# Designing a minibinder for a NifU family protein

A phenylalanine projects from a helix of the target, a bacterial NifU family protein, and the first of the binder's two helices crosses it. Every structure and binding effect here is computed, and none of these binders has been made or tested.

Target: MEPEISVDTLPTPNPDALMFKVGEPFVARGTFEFTSPESAADSALPRRLFSLAGVRQVLVTSRFVTVNKVSETSWPELVPSIKALIREHLASGEPAVSLVESVESLDTSSPLAAQISRLIDEEIRPAVAQDGGDVQFVGLTPESVVQIRLIGSCSSCPSSTATLAFGIERMITEEFPDVSGVIQV

Starting binder, 67 residues: DDILELILEFLEFINMVLEVIERARRQGIDFGRGSHRARSFRTLLRILYRWFLRKLRRLLRRIRRRR

Folding the sequences together gives this model.
């Protein structure tokens, strides 16, 4: 018997967003948000999803992918195509998200990286520790994206860690305008 | 003058919280997952509140130096 990969569609309170789940992880860990086709160009799964008209945003986690659509496009038009692209991605064996800069180019020692690390240690780590977790500064990419790792009891639910990562991103970009974003890896 | 600066910093804190909530809502996050959602929101508020206190302390030091 040839197994068909089941792609489950889960509703959300946002009528323009649906979650898609499969029986295997999309990424080993982390939360990755793509808000444009350009930001997704190097990452196989969101790139495929942005090829569909009406896809506005894609969020990739270990347990699900969320697709956000423009209001004008309908889900019956998109859902079968999204499921087909997810199945194609899984069959390809490619990584869903490319972490191209994670190996060679992470900046951990520059003055900006030191300032970011200090903010994390002073303001973020104590707050996360109160709920039994931790956050690590991993590094700063050449594109000025901050990489962090969430650890512990707060890290077990991708939806919950995504919200926290959005908040951390908002704080860091407000404090350091040269930072273009924050991703959880 | 000094009171206005305090009000503006507090309004910025509120705006930051609201912007994060709206971004999460746009992505469909915050759906029916009970304790994990509440815990994450509590942690988020703690993080932003600590950042706000840091800015408030800097503002108060500037005010004291003007005197």

Each mutant is built on the incumbent, the best design so far, and compared with it. Swaps are always in the binder.

## 1. E19D

On helix 1, E19 forms a salt bridge with target R170. What does a shorter acid do?

Predicted affinity is higher, and E19D is carried forward. D19 keeps the bridge, while binder Q27 loses contact with target F166. These contacts do not explain the gain.

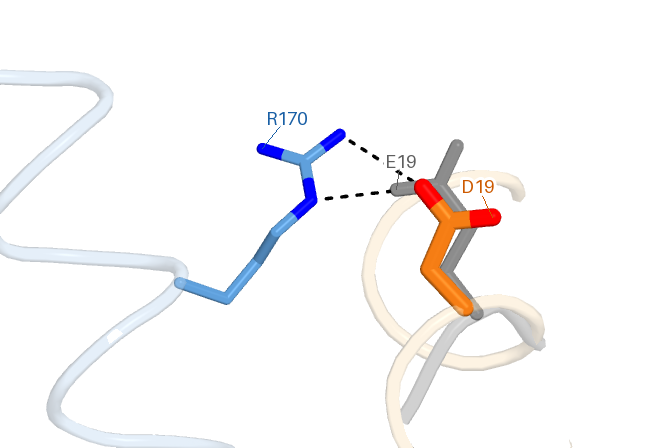
E19D beside target R170, with the old side chain gray, the new one orange and target residues blue. In every panel, a dashed line is a polar contact in that particular model; the text follows the consensus of the predictions, so the two can differ.

## 2. R37E/K55R

On helix 2, R37 has no steady partner and K55 grazes target E174. Do swaps at such peripheral positions matter?

The mutant scores above the incumbent and replaces it. E37 rests on target S159, R55 brushes target E175, and binder E12 gains a salt bridge to target R170. Either swap could be responsible.

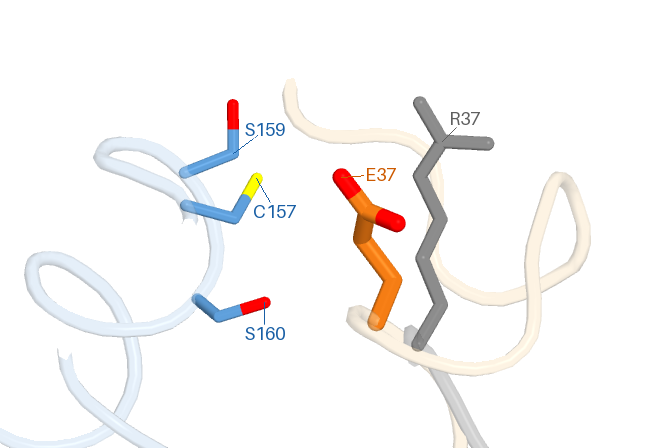
R37E with target C157, S159 and S160.

## 3. R50V/R55E

R50 pairs with target E123, hydrogen-bonds to the E122 backbone and lies against P126; R55 brushes E175. How does replacing both arginines fare?

Predicted binding is much weaker. V50 touches target E123 and M171 without polar bonds, and E55 puts a negative charge near E175. This acidic patch probably prefers positive partners.

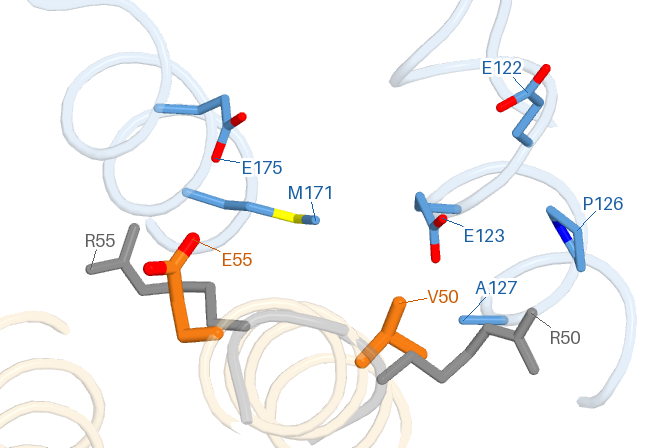
R50V/R55E with target E122, E123, P126, A127, M171 and E175.

## 4. R26M/D30Q

R26, on helix 1, makes backbone hydrogen bonds to target N14 and N68, and loop residue D30 touches target P13. What follows when both lose their charge?

The predicted effect is negative. M26 and Q30 keep the same contacts, so the cause is unclear.

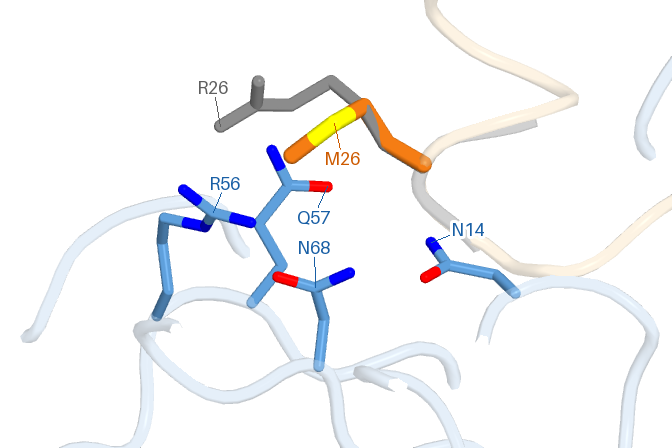
R26M with target N14, R56, Q57 and N68.

## 5. D19W/G28L/W51V/R54S

D19 pairs with target R170, and loop residue G28 skims the target around P13. On helix 2, W51 covers target M171 and E174 and hydrogen-bonds to E175, while R54 touches L119 and pairs with E122 and E123. What do these swaps do together?

They are predicted to destabilize the complex severely, and no reliable pose emerges. Losing salt bridges and a large ring may be too costly, but no single swap can be blamed.

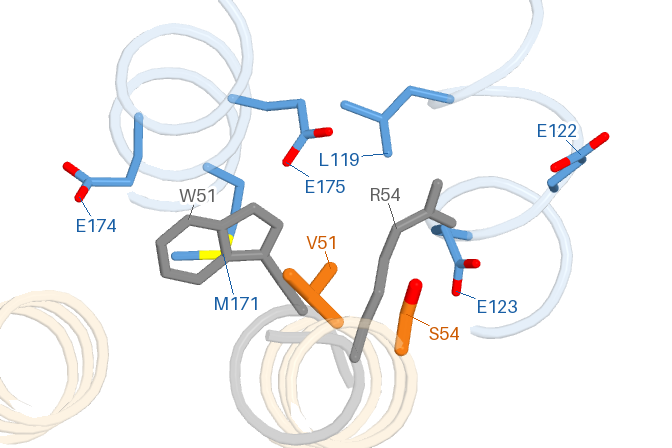
W51V/R54S with target L119, E122, E123, M171, E174 and E175.

## 6. R23F/I29V

R23, on helix 1, pairs with target E33 and E169 and lies on F166; loop residue I29 touches S159. How does a ring compare with a charge?

Predicted affinity is about the same, so the incumbent stays. F23 contacts target E33, A162, T163 and F166, and V29 keeps S159. The added packing may offset the lost salt bridges.

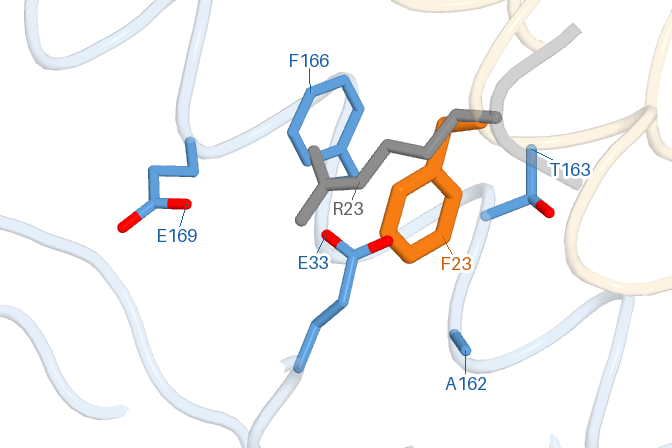
R23F with target E33, A162, T163, F166 and E169.

## 7. E12I/D19E

Both helix 1 acids pair with target R170, though E12 also sits near the like-charged E174. What happens when one turns hydrophobic and the other lengthens?

The mutant scores below the incumbent. I12 touches target E174 but cannot pair with R170, while E19 keeps its bridge and packs against F166 and R170. The lost bridge may contribute, as may undoing E19D.

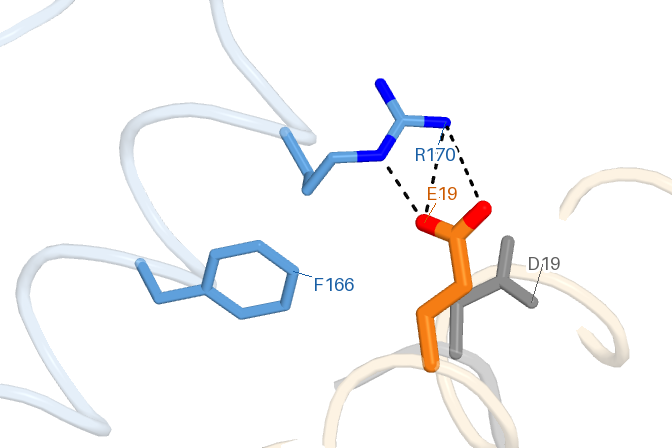
D19E with target F166 and R170.

## 8. R46Y/R58K

On helix 2, R46 hydrogen-bonds to target Q130 and the A127 backbone and pairs with D131; R58 pairs with E175. How do tyrosine and lysine compare?

Predicted affinity is far lower. K58 keeps its bridge, but Y46 only grazes target A127, so the lost polar network is the likelier cause.

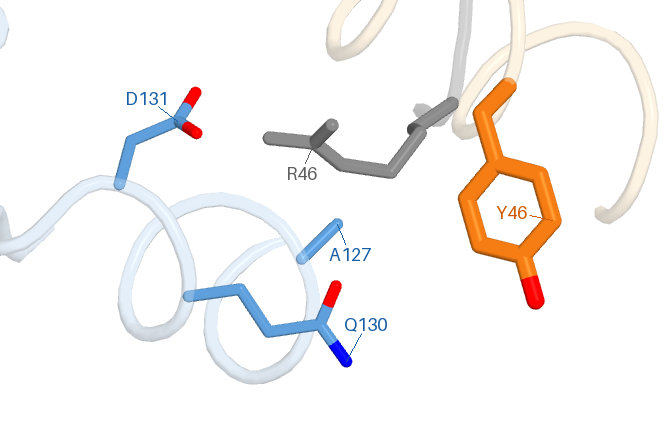
R46Y with target A127, Q130 and D131.

## 9. I47M/W51H

I47, on helix 2, sits against target I124 and M171, a turn from W51 and its contacts with M171, E174 and E175. What do a longer chain and a smaller ring bring?

Predicted binding is weaker. M47 additionally reaches target A127, G167 and I168. H51 keeps M171 and hydrogen-bonds to E123 but gives up E174 and E175, a loss that may outweigh the methionine's reach.

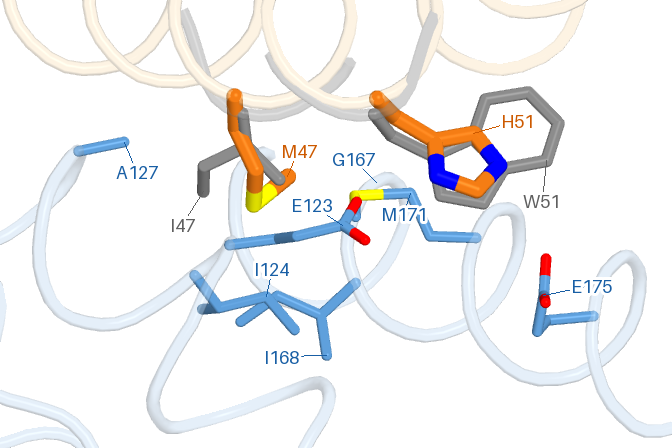
I47M/W51H with target E123, I124, A127, G167, I168, M171 and E175.

## 10. R23F/I29V/T43N/I47M

Three earlier swaps return alongside one at T43, on helix 2, which touches target V128 and L164 and hydrogen-bonds to D131. How do they combine?

The set is predicted to stabilize the complex and becomes the incumbent. The pose shifts: F23 covers target A162, T163 and F166, V29 stays on S159, N43 keeps only the D131 bond, and M47 meets I124, A127 and M171. Both helices may sit better this way, though no swap is isolated.

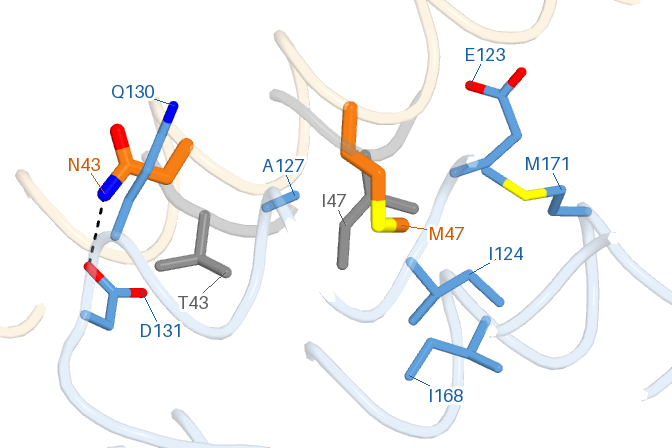
I47M/T43N with target E123, I124, A127, Q130, D131, I168 and M171.

## 11. F23L/W51F

F23 spans target A162, T163 and F166, while W51 contacts E123, M171, E174 and E175. What is the effect of smaller hydrophobic residues?

Predicted affinity is lower. L23 reaches only target F166, and F51 packs against L119, M171, E174 and E175 but cannot hydrogen-bond. Reduced coverage or the missing bond to E175 could account for it.

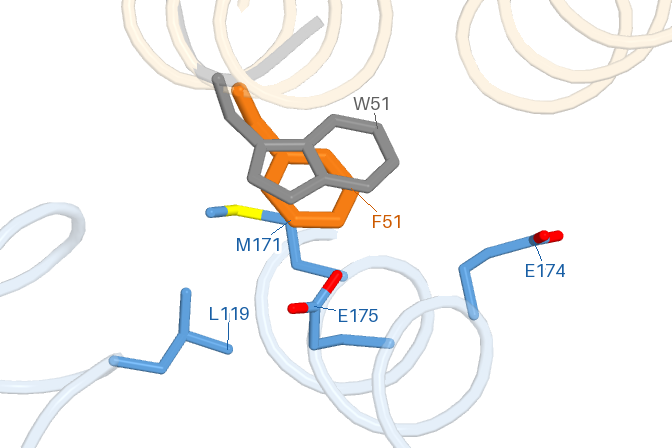
W51F with target L119, M171, E174 and E175, the old binder superposed on the new pose.

## 12. V20Y/S40D/L44D/L48I

V20, on helix 1, touches target F166. On helix 2, S40 grazes target D131, L44 lies on T163 and L164, and L48 meets M171. How does the interface respond?

The predicted effect is strongly negative, with no dependable pose. D44 would bury a charge, D40 could repel target D131 and Y20 might crowd the site, but these remain guesses.

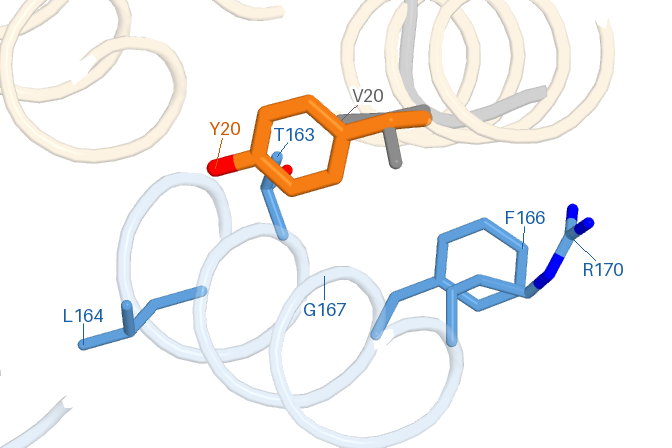
V20Y with target T163, L164, F166, G167 and R170, the mutant superposed on the earlier design's pose.

## 13. F23I/R39W/L44F/M47L

F23 and L44 flank target T163, M47 contacts I124, A127 and M171, and R39, on helix 2, pairs with D131. What does a different hydrophobic set do?

This mutant scores far below the incumbent and finds no trustworthy pose. Shape probably matters here as well as hydrophobicity, although the lost salt bridge is another possible cause.

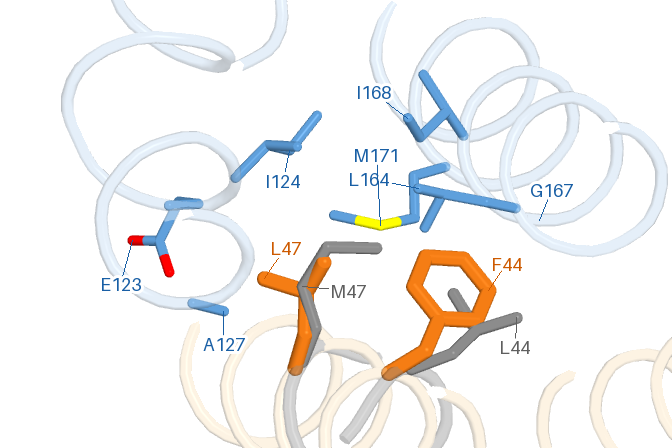
M47L/L44F with target E123, I124, A127, L164, G167, I168 and M171.

## 14. R39I/S40M

R39 pairs with target D131, which S40 only skims. What comes of making both nonpolar?

Predicted binding is stronger, and both swaps are kept. I39 meets target P13, while M40 reaches P13, D131, C154 and S160. Binder E37 also gains hydrogen bonds to target S160. Filling the space between the target's loops plausibly outweighs the lost bridge.

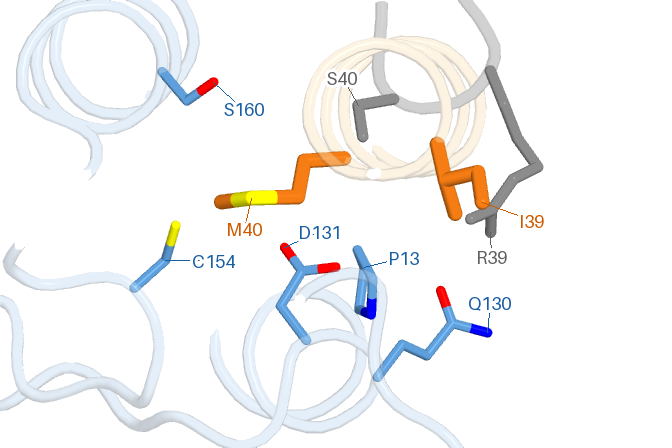
S40M/R39I with target P13, Q130, D131, C154 and S160.

## 15. M16I/H36F

M16, on helix 1, lies on target R170 and E174; H36, on helix 2, touches P13, N14, P15 and C157. Do isoleucine and phenylalanine make a difference?

Predicted affinity is essentially unchanged, and the incumbent remains. Both keep those contacts, with F36 adding target C154, which suggests some tolerance at these positions.

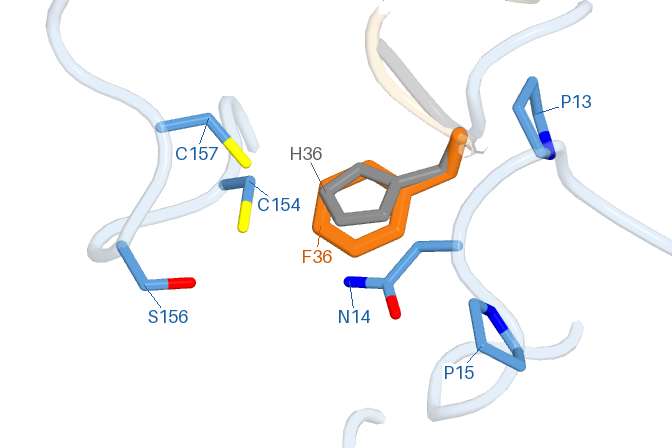
H36F with target P13, N14, P15, C154, S156 and C157.

## 16. E37R

E37 hydrogen-bonds to both the side chain and backbone of target S160. How does the original arginine do now?

The swap is predicted to destabilize the complex. R37 merely brushes target S156, C157 and S160. A carboxylate accepts hydrogen bonds that arginine's side chain cannot, which likely explains the preference.

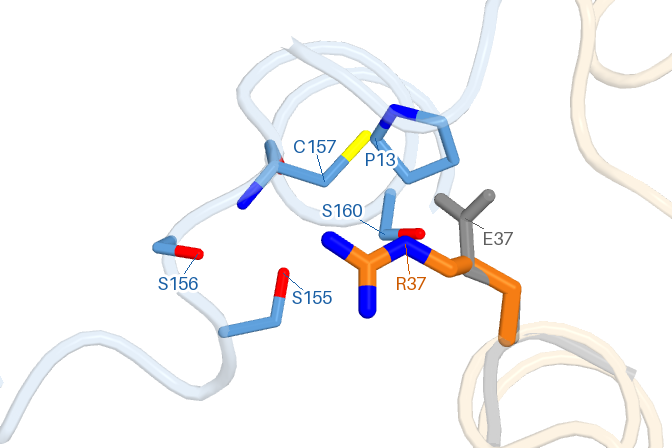
E37R with target P13, S155, S156, C157 and S160, the old binder superposed on the new pose.

## 17. M16I/R67Q

M16 rests on target R170 and E174, while R67, the binder's last residue, has no steady partner. What does this pair change?

The mutant scores level with the incumbent and is not kept. I16 holds the same contacts and Q67 gains none, consistent with the neutral result.

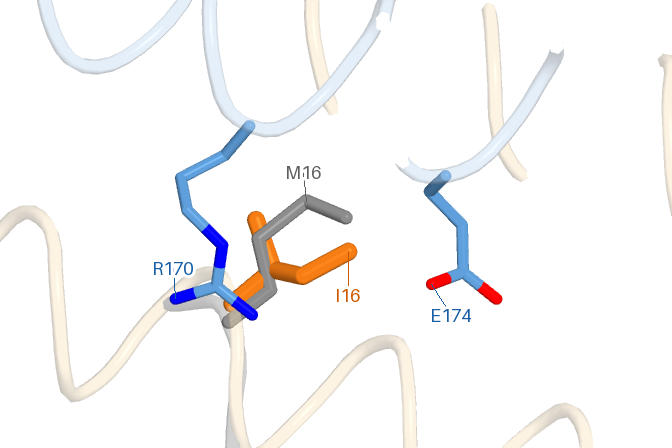
M16I with target R170 and E174.

## What this target wants

The best design is mutant 14, whose predicted affinity is far higher than the starting binder's. It carries E19D/R23F/I29V/R37E/R39I/S40M/T43N/I47M/K55R.

Final binder: DDILELILEFLEFINMVLDVIEFARRQGVDFGRGSHEAIMFRNLLRMLYRWFLRRLRRLLRRIRRRR

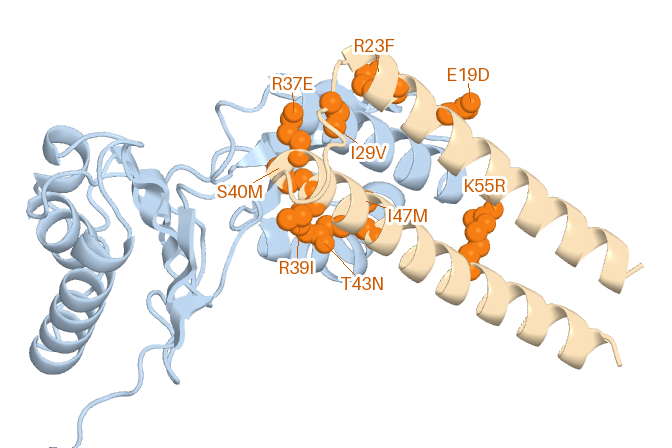
The final complex, target pale blue and binder pale orange, with side chains that differ from the start as orange spheres.

The predictions favor a fitted hydrophobic center, though most swaps were assessed only in groups. Binder V20 and F23 cover target F166, L44 lies on T163 and L164, and M47 and L48 meet M171. Beside them, W51 supplies both a broad ring and a hydrogen bond to target E175. Nonpolar I39 and M40 extend the interface to target P13.

Around this center, the predictions favor matched polar partners: a short acid at binder position 19 for target R170, glutamate at 37 for S160, and a hydrogen-bonding residue at 43 for D131. Positive residues at binder 54, 55 and 58 face the target's acidic E122, E123 and E175. Binder positions 16, 36 and 67 appear more tolerant.

Avoid shrinking W51, placing acids in the hydrophobic center or beside the target's own acids, and reshaping several central residues at once. Mutants lacking binder R46 or R50 also have much weaker predicted binding, although neither arginine holds a steady contact in the final pose.